# Side-chain replacements in an antibody Fv against a DUF433 protein

The target was a bacterial DUF433 domain-containing protein: MPRYAVAVSRITFDPNQLGGRPCIRGMRIRVKDVLELLAAGESEDSILEDYPYLEREDIRACLAFAAAESDHPILRTAS

The starting Fv, with its heavy chain (HC) and light chain (LC) each numbered sequentially: VH: QVQLVQSGAEVKKPGSSVKVSCKASGGSFSNSYYHWVRQAPGQGLEWMGGIVPYSGKTDYNQRFKGRVTITADESTSTAYMELSSLRSEDTAVYYCAREEWDDQSGELNIYWGQGTLVTVSS VL: DIVMTQTPLSLSVTPGQPASISCRSSQSLVRPFGRQNLHWYLQKPGQSPQLLIYFGSNRASGVPDRFSGSGSGTDFTLKISRVEAEDVGVYYCMQSRNRPHTFGQGTKLEIK

Structure prediction before any mutation:
């Protein structure tokens, strides 16, 4: 899994920053924030133009992280 | 608290160069975007370019035709703008501005230096 | 380069009254999925510029809610619902849709 390991190394978890939510390289930008831009249909190029402190590898790391997290059984949590 | 402190005013002769510094404190120097913007006396604002210190990636306004060089030194948390082949019309206040996103507040944050007056006269 | 045109270039407003500044771009500032790459700055006398509105309509931190931005595509408006003495200065619109980023000419707001 070298591809995922390298990509995920850009994902940071600091309990003192946004409650430990996954962030990018210690910035206050969550993985969720990048994924939402992509889900809205933003291209990688337009994201990088408007958020120039991000790199293409950061966007790819968010996708790799989400791919790994989505491989869980989803059980109904009905109350 | 983010603070940007720029180098002092300069008087230059035509044809020379000037290098303005912008020292940052607070926040992450490396993971921000630093703009350079100038304002000639009594005039509006003109974007010159910018840099991401982390990657060294630069953007330039081609209006300056390669006379502008923007750099950053992570060890001193300082961004630089150098303008060469100075002309009298380059007399202006030069600003650095730091752009960053803070998801906790949901806001775009931009912090401005105090400006540096560069006067070009013979 | 995208040309940004502000109107009016000067305003004189009685305190407590509304003010409106228009900004028109020579090209659309919208990203395909709706983000408006248009921002508003205020430069108070003797000060550096400060961000008021980003991405069309979002107020920057600490900006009073009497400031609002609207518009789409090529036509944008900054409104001040009730002008106060501290609002004096020059207002600039700026586009970040294309490099180079470009500013409007500025609108000077004064109290009469």
């Amino acid at each position: 899994m070298p591809r995922y390991a390298v990509a995920v190394s850009r994902i940071t978890f600091d309990p003192n920053q946004l409650g430990g939510r996954p962030c990018i390289r210690g910035m206050r930008i969550r993985v969720k924030d990048v994924l939402e831009l992509l889900a809205a249909g933003e291209s990688e190029d337009s994201i990088l133009e408007d958020y120039p402190y991000l790199e293409r590898e950061d966007i790819r790391a968010c996708l790799a992280f989400a791919a790994a997290e989505s491989d869980h059984p989803i059980l109904r949590t009905a109350s | 608290q983010v603070q940007l402190v720029q180098s002092g005013a300069e008087v230059k002769k035509p044809g020379s160069s000037v290098k303005v510094s912008c020292k940052a404190s607070g926040g992450s120097f490396s993971n921000s975007y630093y703009h350079w913007v100038r304002q000639a006396p009594g005039q509006g604002l003109e974007w010159m370019g910018g840099i991401v210190p982390y990657s060294g990636k630069t953007d330039y306004n081609q209006r300056f035709k390669g006379r502008v060089t923007i750099t950053a030194d992570e060890s001193t948390s300082t961004a630089y703008m150098e303008l060469s082949s100075l002309r009298s019309e380059d007399t202006a206040v030069y600003y650095c501005a730091r752009e960053e996103w803070d998801d906790q507040s949901g806001e775009l944050n931009i912090y401005w230096g105090q400006g540096t007056l560069v006067t070009v006269s013979s | 380069d995208i040309v940004m045109t502000q109107t009016p270039l000067s305003l004189s407003v009685t305190p407590g009254q509304p003010a409106s500044i228009s900004c028109r771009s020579s090209q659309s500032l919208v990203r395909p999925f709706g983000r408006q790459n248009l921002h508003w700055y205020l430069q108070k006398p003797g000060q550096s510029p400060q961000l008021l509105i980003y991405f069309g309509s979002n107020r920057a931190s600490g900006v009073p809610d009497r400031f609002s931005g609207s518009g789409s595509g090529t036509d944008f408006t900054l409104k001040i619902s009730r002008v106060e003495a501290e609002d004096v200065g020059v207002y600039y619109c700026m586009q970040s849709r294309n490099r180079p980023h470009t500013f409007g000419q500025g609108t000077k707001l004064e109290i009469k």

All structures and changes in binding described here were computed, and none was checked by experiment.

## HC V52L

With V52L in CDR-H2, the binder was predicted to bind far worse than the starting Fv, which served as the first parent sequence. HC Val52 had rested against target Pro52 and Tyr53. The mutant could not be placed reliably on the target, so its contacts were unknown, but the longer leucine may have overfilled a snug site.

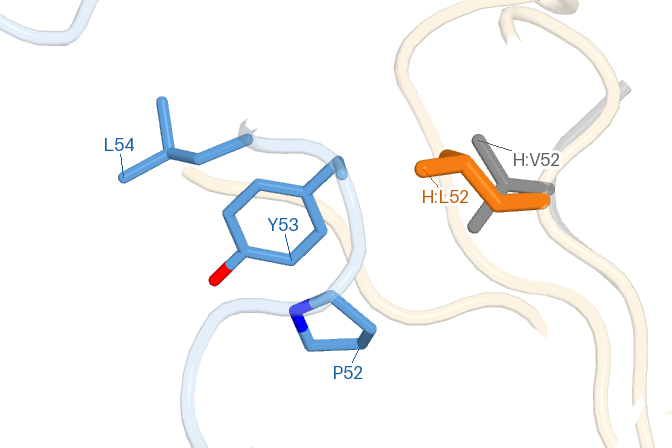
HC V52L laid onto the parent pose, with the old side chain gray, the new one orange and target Pro52, Tyr53 and Leu54 blue. These views use one predicted model apiece and draw its polar contacts as dashes; the text counts only contacts that most of the models share.

## HC W101M

When W101M was built into CDR-H3, the target was expected to find the binder an essentially unchanged partner. Like the tryptophan, methionine lay against target Ile29, Tyr51 and Tyr53, and it added a backbone hydrogen bond to Tyr53. A flexible hydrophobic side chain apparently covered this patch adequately. The parent sequence kept tryptophan.

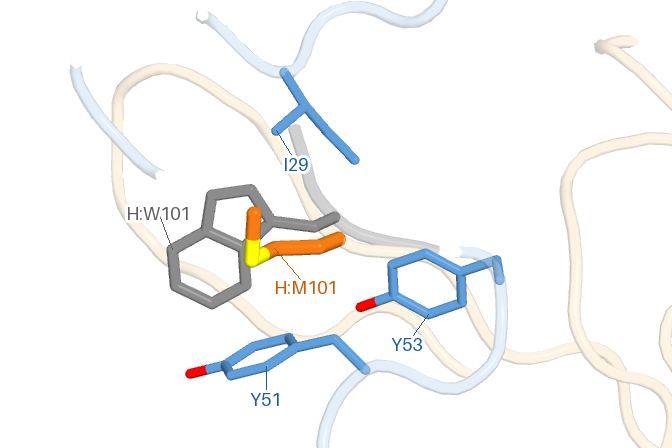
HC W101M beside target Ile29, Tyr51 and Tyr53.

## HC Y33I

For the Y33I mutant in CDR-H1, predicted affinity fell steeply. HC Tyr33 had leaned on target Pro52, whereas the mutant gave no trustworthy model of the complex. Aromatic faces pair well with proline rings, and a branched isoleucine may have been a poor substitute. The replacement was dropped.

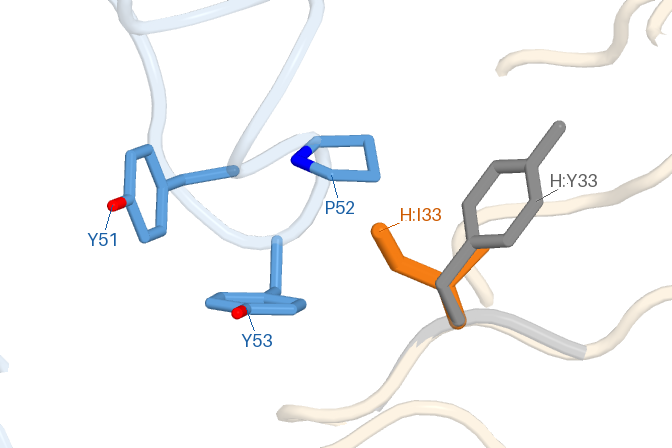
HC Y33I laid onto the parent pose, near target Tyr51, Pro52 and Tyr53.

## HC D103G

With D103G in CDR-H3, the binder was predicted to bind far better. HC Asp103 had formed a salt bridge with target Arg30, but it also pressed against the like-charged target Asp33. Glycine gave up these contacts and kept the main-chain hydrogen bond to the backbone of target Arg28, while LC Arg31 gained packing against target Glu49.

The aspartate probably cost more in crowding and repulsion than its salt bridge repaid. This mutant became the parent sequence.

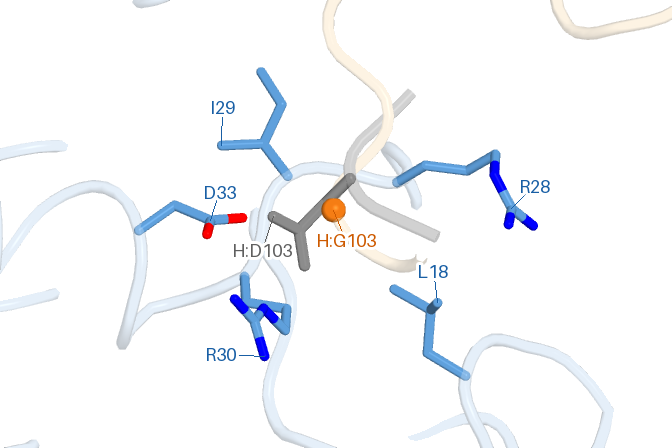
HC D103G among target Leu18, Arg28, Ile29, Arg30 and Asp33.

## HC Q104Y

Adding Q104Y in CDR-H3 gave the target a tighter predicted partner. In the parent sequence, HC Gln104 touched only target Leu18. Tyrosine reached target Arg21 and Arg30 as well and made a backbone hydrogen bond to target Asp33. Its broad ring plausibly offered the long arginine side chains a surface to lie on.

Elsewhere, HC Asn31 gained a hydrogen bond to the backbone of target Arg25, HC Glu99 met target Tyr53, and LC Phe55 left target Asp50. Q104Y was carried forward with D103G.

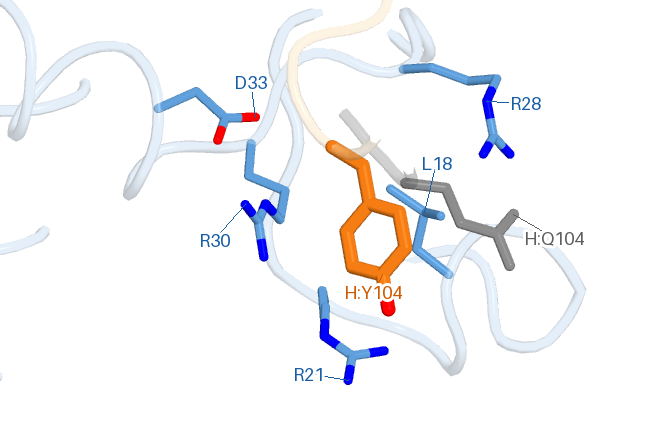
HC Q104Y with target Leu18, Arg21, Arg28, Arg30 and Asp33.

## HC E100D

For the E100D mutant in CDR-H3, computed affinity rose. Both glutamate and aspartate only grazed target Tyr53, so direct contacts did not explain the gain. The neighboring HC Glu99, however, acquired a hydrogen bond to that tyrosine, suggesting that the shorter side chain let the loop settle differently. E100D joined the parent sequence.

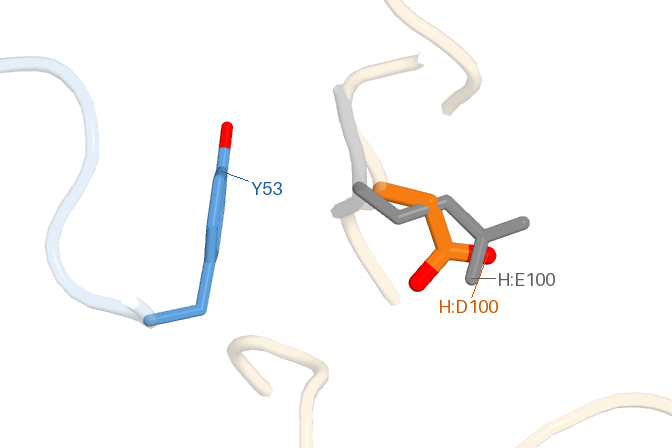
HC E100D near target Tyr53.

## LC R35I

With R35I in CDR-L1, modelled binding was much weaker. LC Arg35 had formed salt bridges with target Glu42 and Asp50 and lain against target Tyr51. Isoleucine merely touched Glu42, and several CDR-H3 contacts shifted, including loss of the HC Glu99 hydrogen bond. A hydrocarbon side chain presumably left this acidic patch short of a countercharge. Arginine stayed.

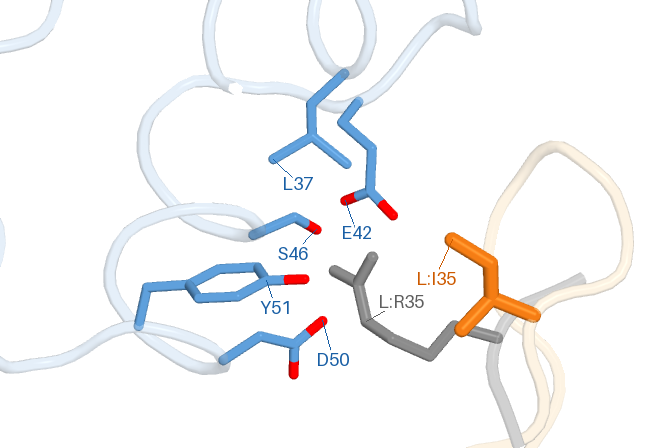
LC R35I facing target Leu37, Glu42, Ser46, Asp50 and Tyr51.

## LC F33R

Building F33R into CDR-L1 left the target with about as tight a predicted partner as before. LC Phe33 had covered target Ala40, Gly41 and Glu42, while arginine reached only Ala40. LC Pro32 picked up the contact with Gly41, which may have offset part of the loss. The replacement was not adopted.

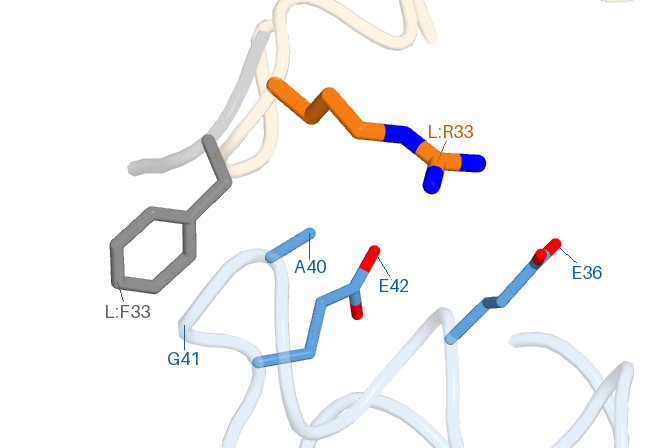
LC F33R alongside target Glu36, Ala40, Gly41 and Glu42.

## HC G103R

For the G103R mutant in CDR-H3, predicted affinity dropped sharply. Arginine preserved the backbone bond to target Arg28 and added a salt bridge to target Asp33, a hydrogen bond to Tyr51 and packing against Ile29. Meanwhile, HC Tyr33 and Glu99 lost their hold on target Tyr53.

Making room for the arginine may have disturbed the surrounding interface. Since both an acid and a base fared far worse than glycine, space or backbone freedom seemed to matter more here than charge. Glycine was retained.

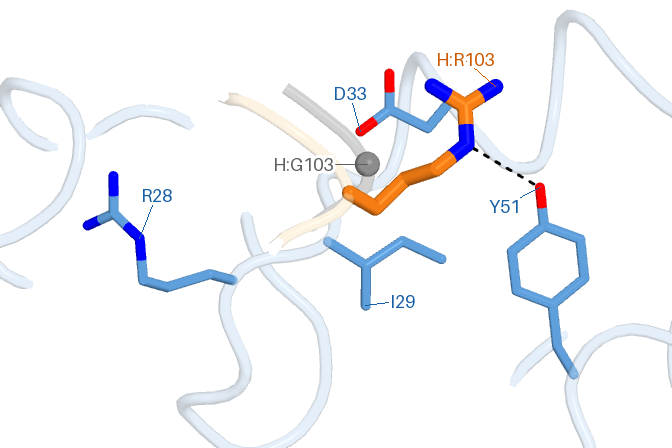
HC G103R with target Arg28, Ile29, Asp33 and Tyr51.

## HC S55F

With S55F in CDR-H2, the binder was expected to bind far less well. HC Ser55 had scarcely reached target Glu55. Phenylalanine contacted target Arg25, Leu54 and Glu55, but HC Tyr54 lost its own contact with that glutamate. The ring may have displaced its neighbor or screened charged groups from water, although the contacts did not clearly account for so large a loss. Serine stayed.

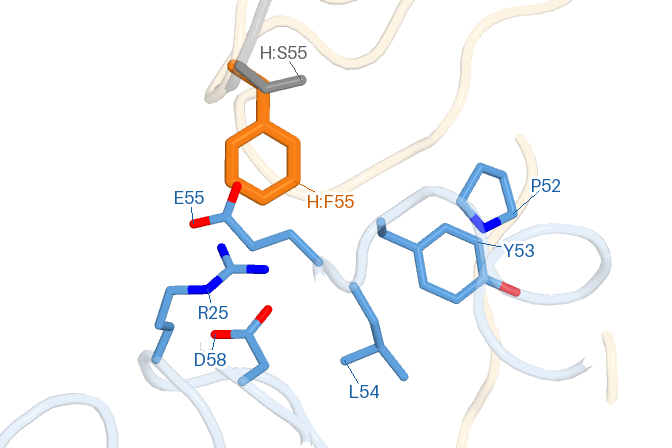
HC S55F near target residues including Arg25, Leu54 and Glu55.

## HC E99Y

Introducing E99Y into CDR-H3 made the binder a much looser predicted partner. Tyrosine still lay against target Tyr53 but lacked the hydrogen bond that HC Glu99 had made to it. A new backbone bond from HC Trp101 to the same residue evidently did not compensate. The site seemed to prefer a well-placed carboxylate to a bulky ring, and glutamate was kept.

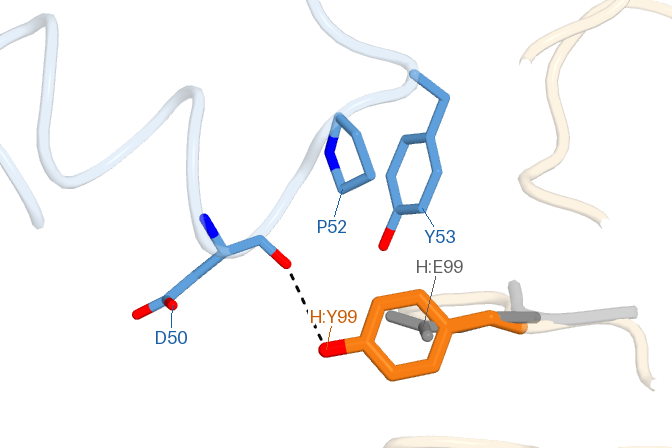
HC E99Y beside target Asp50, Pro52 and Tyr53.

## HC Y33F

For the Y33F mutant in CDR-H1, computed affinity stayed about level. Phenylalanine sat against target Pro52 and Tyr53 just as tyrosine had. Read alongside Y33I, this suggested that the aromatic ring did the work and the hydroxyl was dispensable. The parent sequence was unchanged.

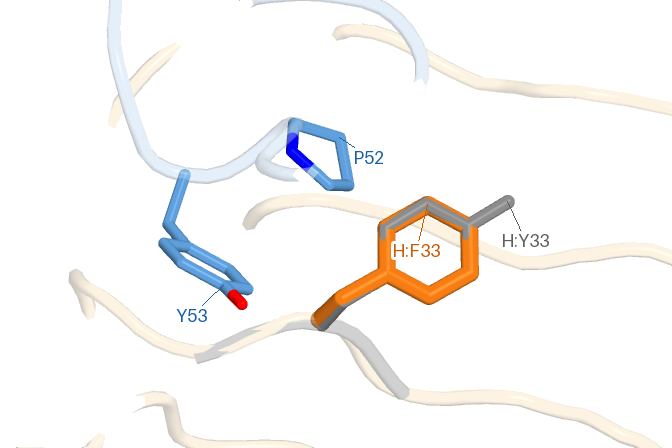
HC Y33F against target Pro52 and Tyr53.

## LC R35G

With R35G in CDR-L1, the binder was predicted to bind worse. Glycine made no lasting contact with the target, so the salt bridges to target Glu42 and Asp50 disappeared. LC Arg99 also lost its hydrogen bond to the backbone of target Glu49.

The penalty was smaller than with isoleucine, perhaps because glycine removed the charge without also putting a hydrophobic group beside the acids. Arginine again stayed.

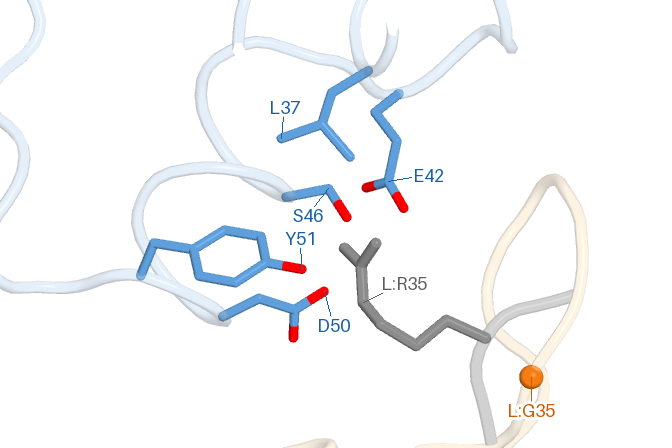
LC R35G facing target Leu37, Glu42, Ser46, Asp50 and Tyr51.

## LC F55R

When F55R was placed in CDR-L2, the target was expected to hold the binder about as tightly as before. LC Phe55 had only brushed target Tyr51, whereas arginine packed against it and formed a hydrogen bond. However, HC Trp101 lost contact with target Leu37, and HC Tyr104 lost its backbone bond to target Asp33. Gains and losses may have cancelled, and the replacement was set aside.

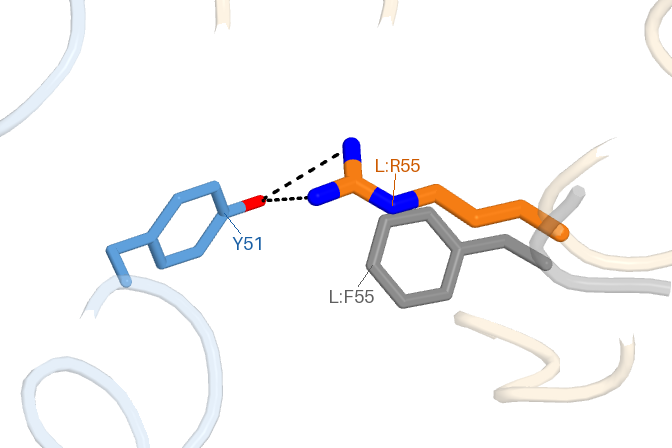
LC F55R next to target Tyr51.

## LC N37Y

For the N37Y mutant in CDR-L1, predicted affinity hardly moved. Tyrosine preserved the asparagine's hydrogen bond to target Asp50 and added one to target Tyr51, while LC Pro32 gained contact with target Gly41 and Glu42. Against this, LC Arg35 lost its salt bridge to Glu42, and the same HC contacts were lost as with F55R. This looked like another even trade, and asparagine remained.

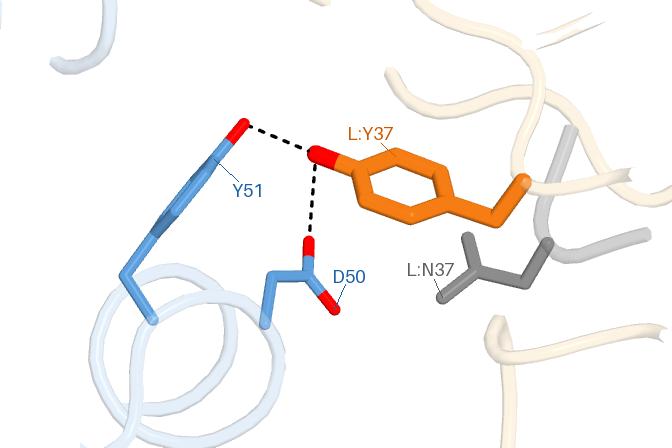
LC N37Y with target Asp50 and Tyr51.

## HC G103D

With G103D returning the starting residue to CDR-H3, modelled binding was far weaker. Aspartate recovered its salt bridge to target Arg30, but again sat close to the negative charge of target Asp33. HC Tyr33 lost its packing against target Tyr53, HC Glu99 lost its hydrogen bond there, and HC Tyr104 parted from target Arg21. The preference for glycine thus held with Q104Y and E100D present, and glycine was kept.

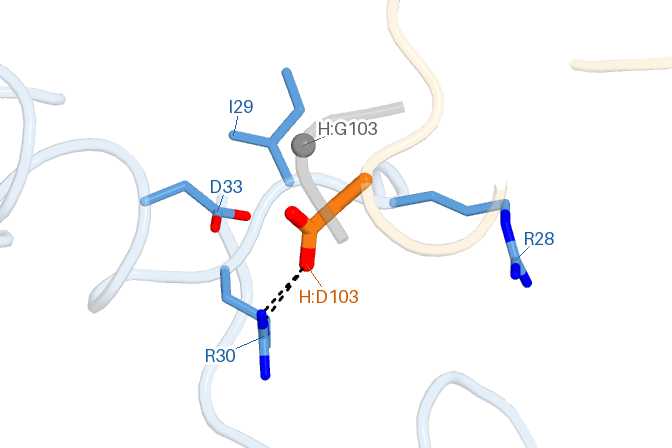
HC G103D among target Arg28, Ile29, Arg30 and Asp33.

## HC Y104N

Putting Y104N into CDR-H3 gave the target a looser predicted partner. Asparagine touched only target Leu18, giving up the tyrosine's contacts with target Arg21, Arg30 and Asp33. The HC Glu99 hydrogen bond and the contact between HC Trp101 and target Leu37 also went. Like glutamine before it, this small amide seemed unable to span the site, so tyrosine stayed.

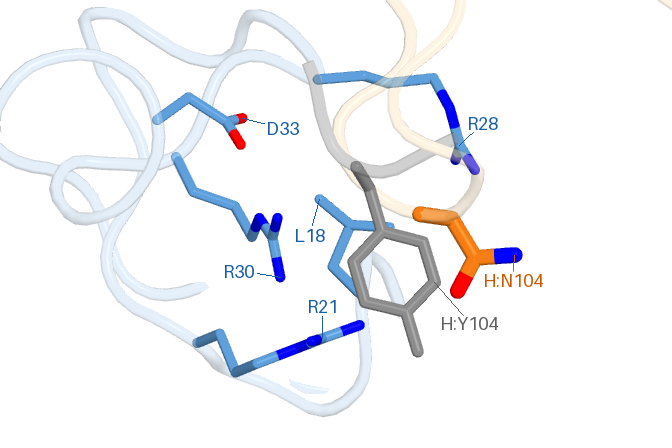
HC Y104N with target Leu18, Arg21, Arg28, Arg30 and Asp33.

## HC E100D/D103G/Q104Y

The highest-ranked design of the series carried HC E100D/D103G/Q104Y with an unchanged LC, and it was predicted to bind far better than the starting Fv.

Its sequence was: VH: QVQLVQSGAEVKKPGSSVKVSCKASGGSFSNSYYHWVRQAPGQGLEWMGGIVPYSGKTDYNQRFKGRVTITADESTSTAYMELSSLRSEDTAVYYCAREDWDGYSGELNIYWGQGTLVTVSS VL: DIVMTQTPLSLSVTPGQPASISCRSSQSLVRPFGRQNLHWYLQKPGQSPQLLIYFGSNRASGVPDRFSGSGSGTDFTLKISRVEAEDVGVYYCMQSRNRPHTFGQGTKLEIK

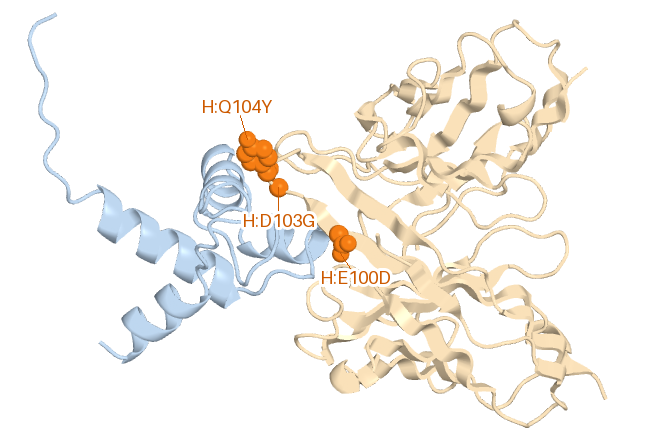
The whole complex, with the target pale blue, the binder pale orange and HC E100D/D103G/Q104Y shown as orange spheres.

## What this target wants from a binder

In CDR-H3, the predictions favored glycine at HC 103, pairing with the backbone of target Arg28, and tyrosine at HC 104, spanning target Leu18, Arg21 and Arg30. Around target Tyr53, they favored a hydrogen-bonding glutamate at HC 99, aspartate at HC 100 and a sizeable hydrophobic residue, tryptophan or methionine, at HC 101. Target Pro52 and Tyr53 were best served by an aromatic ring at HC 33 and a compact valine at HC 52.

On the LC, the predictions favored arginine at position 35, opposite target Glu42 and Asp50, while positions 33, 37 and 55 each tolerated the replacement tried. The model also showed salt bridges from LC Arg31 to target Glu49 and Asp50, and from HC Asp102 to target Arg28, although no mutant tested their worth.

The predictions argued against a charged side chain at HC 103, a small amide at HC 104, extra bulk at HC 52, 55 or 99, and loss of the HC 33 ring or the LC 35 charge. Extra contacts alone were a poor guide, since several replacements gained them while other residues lost theirs.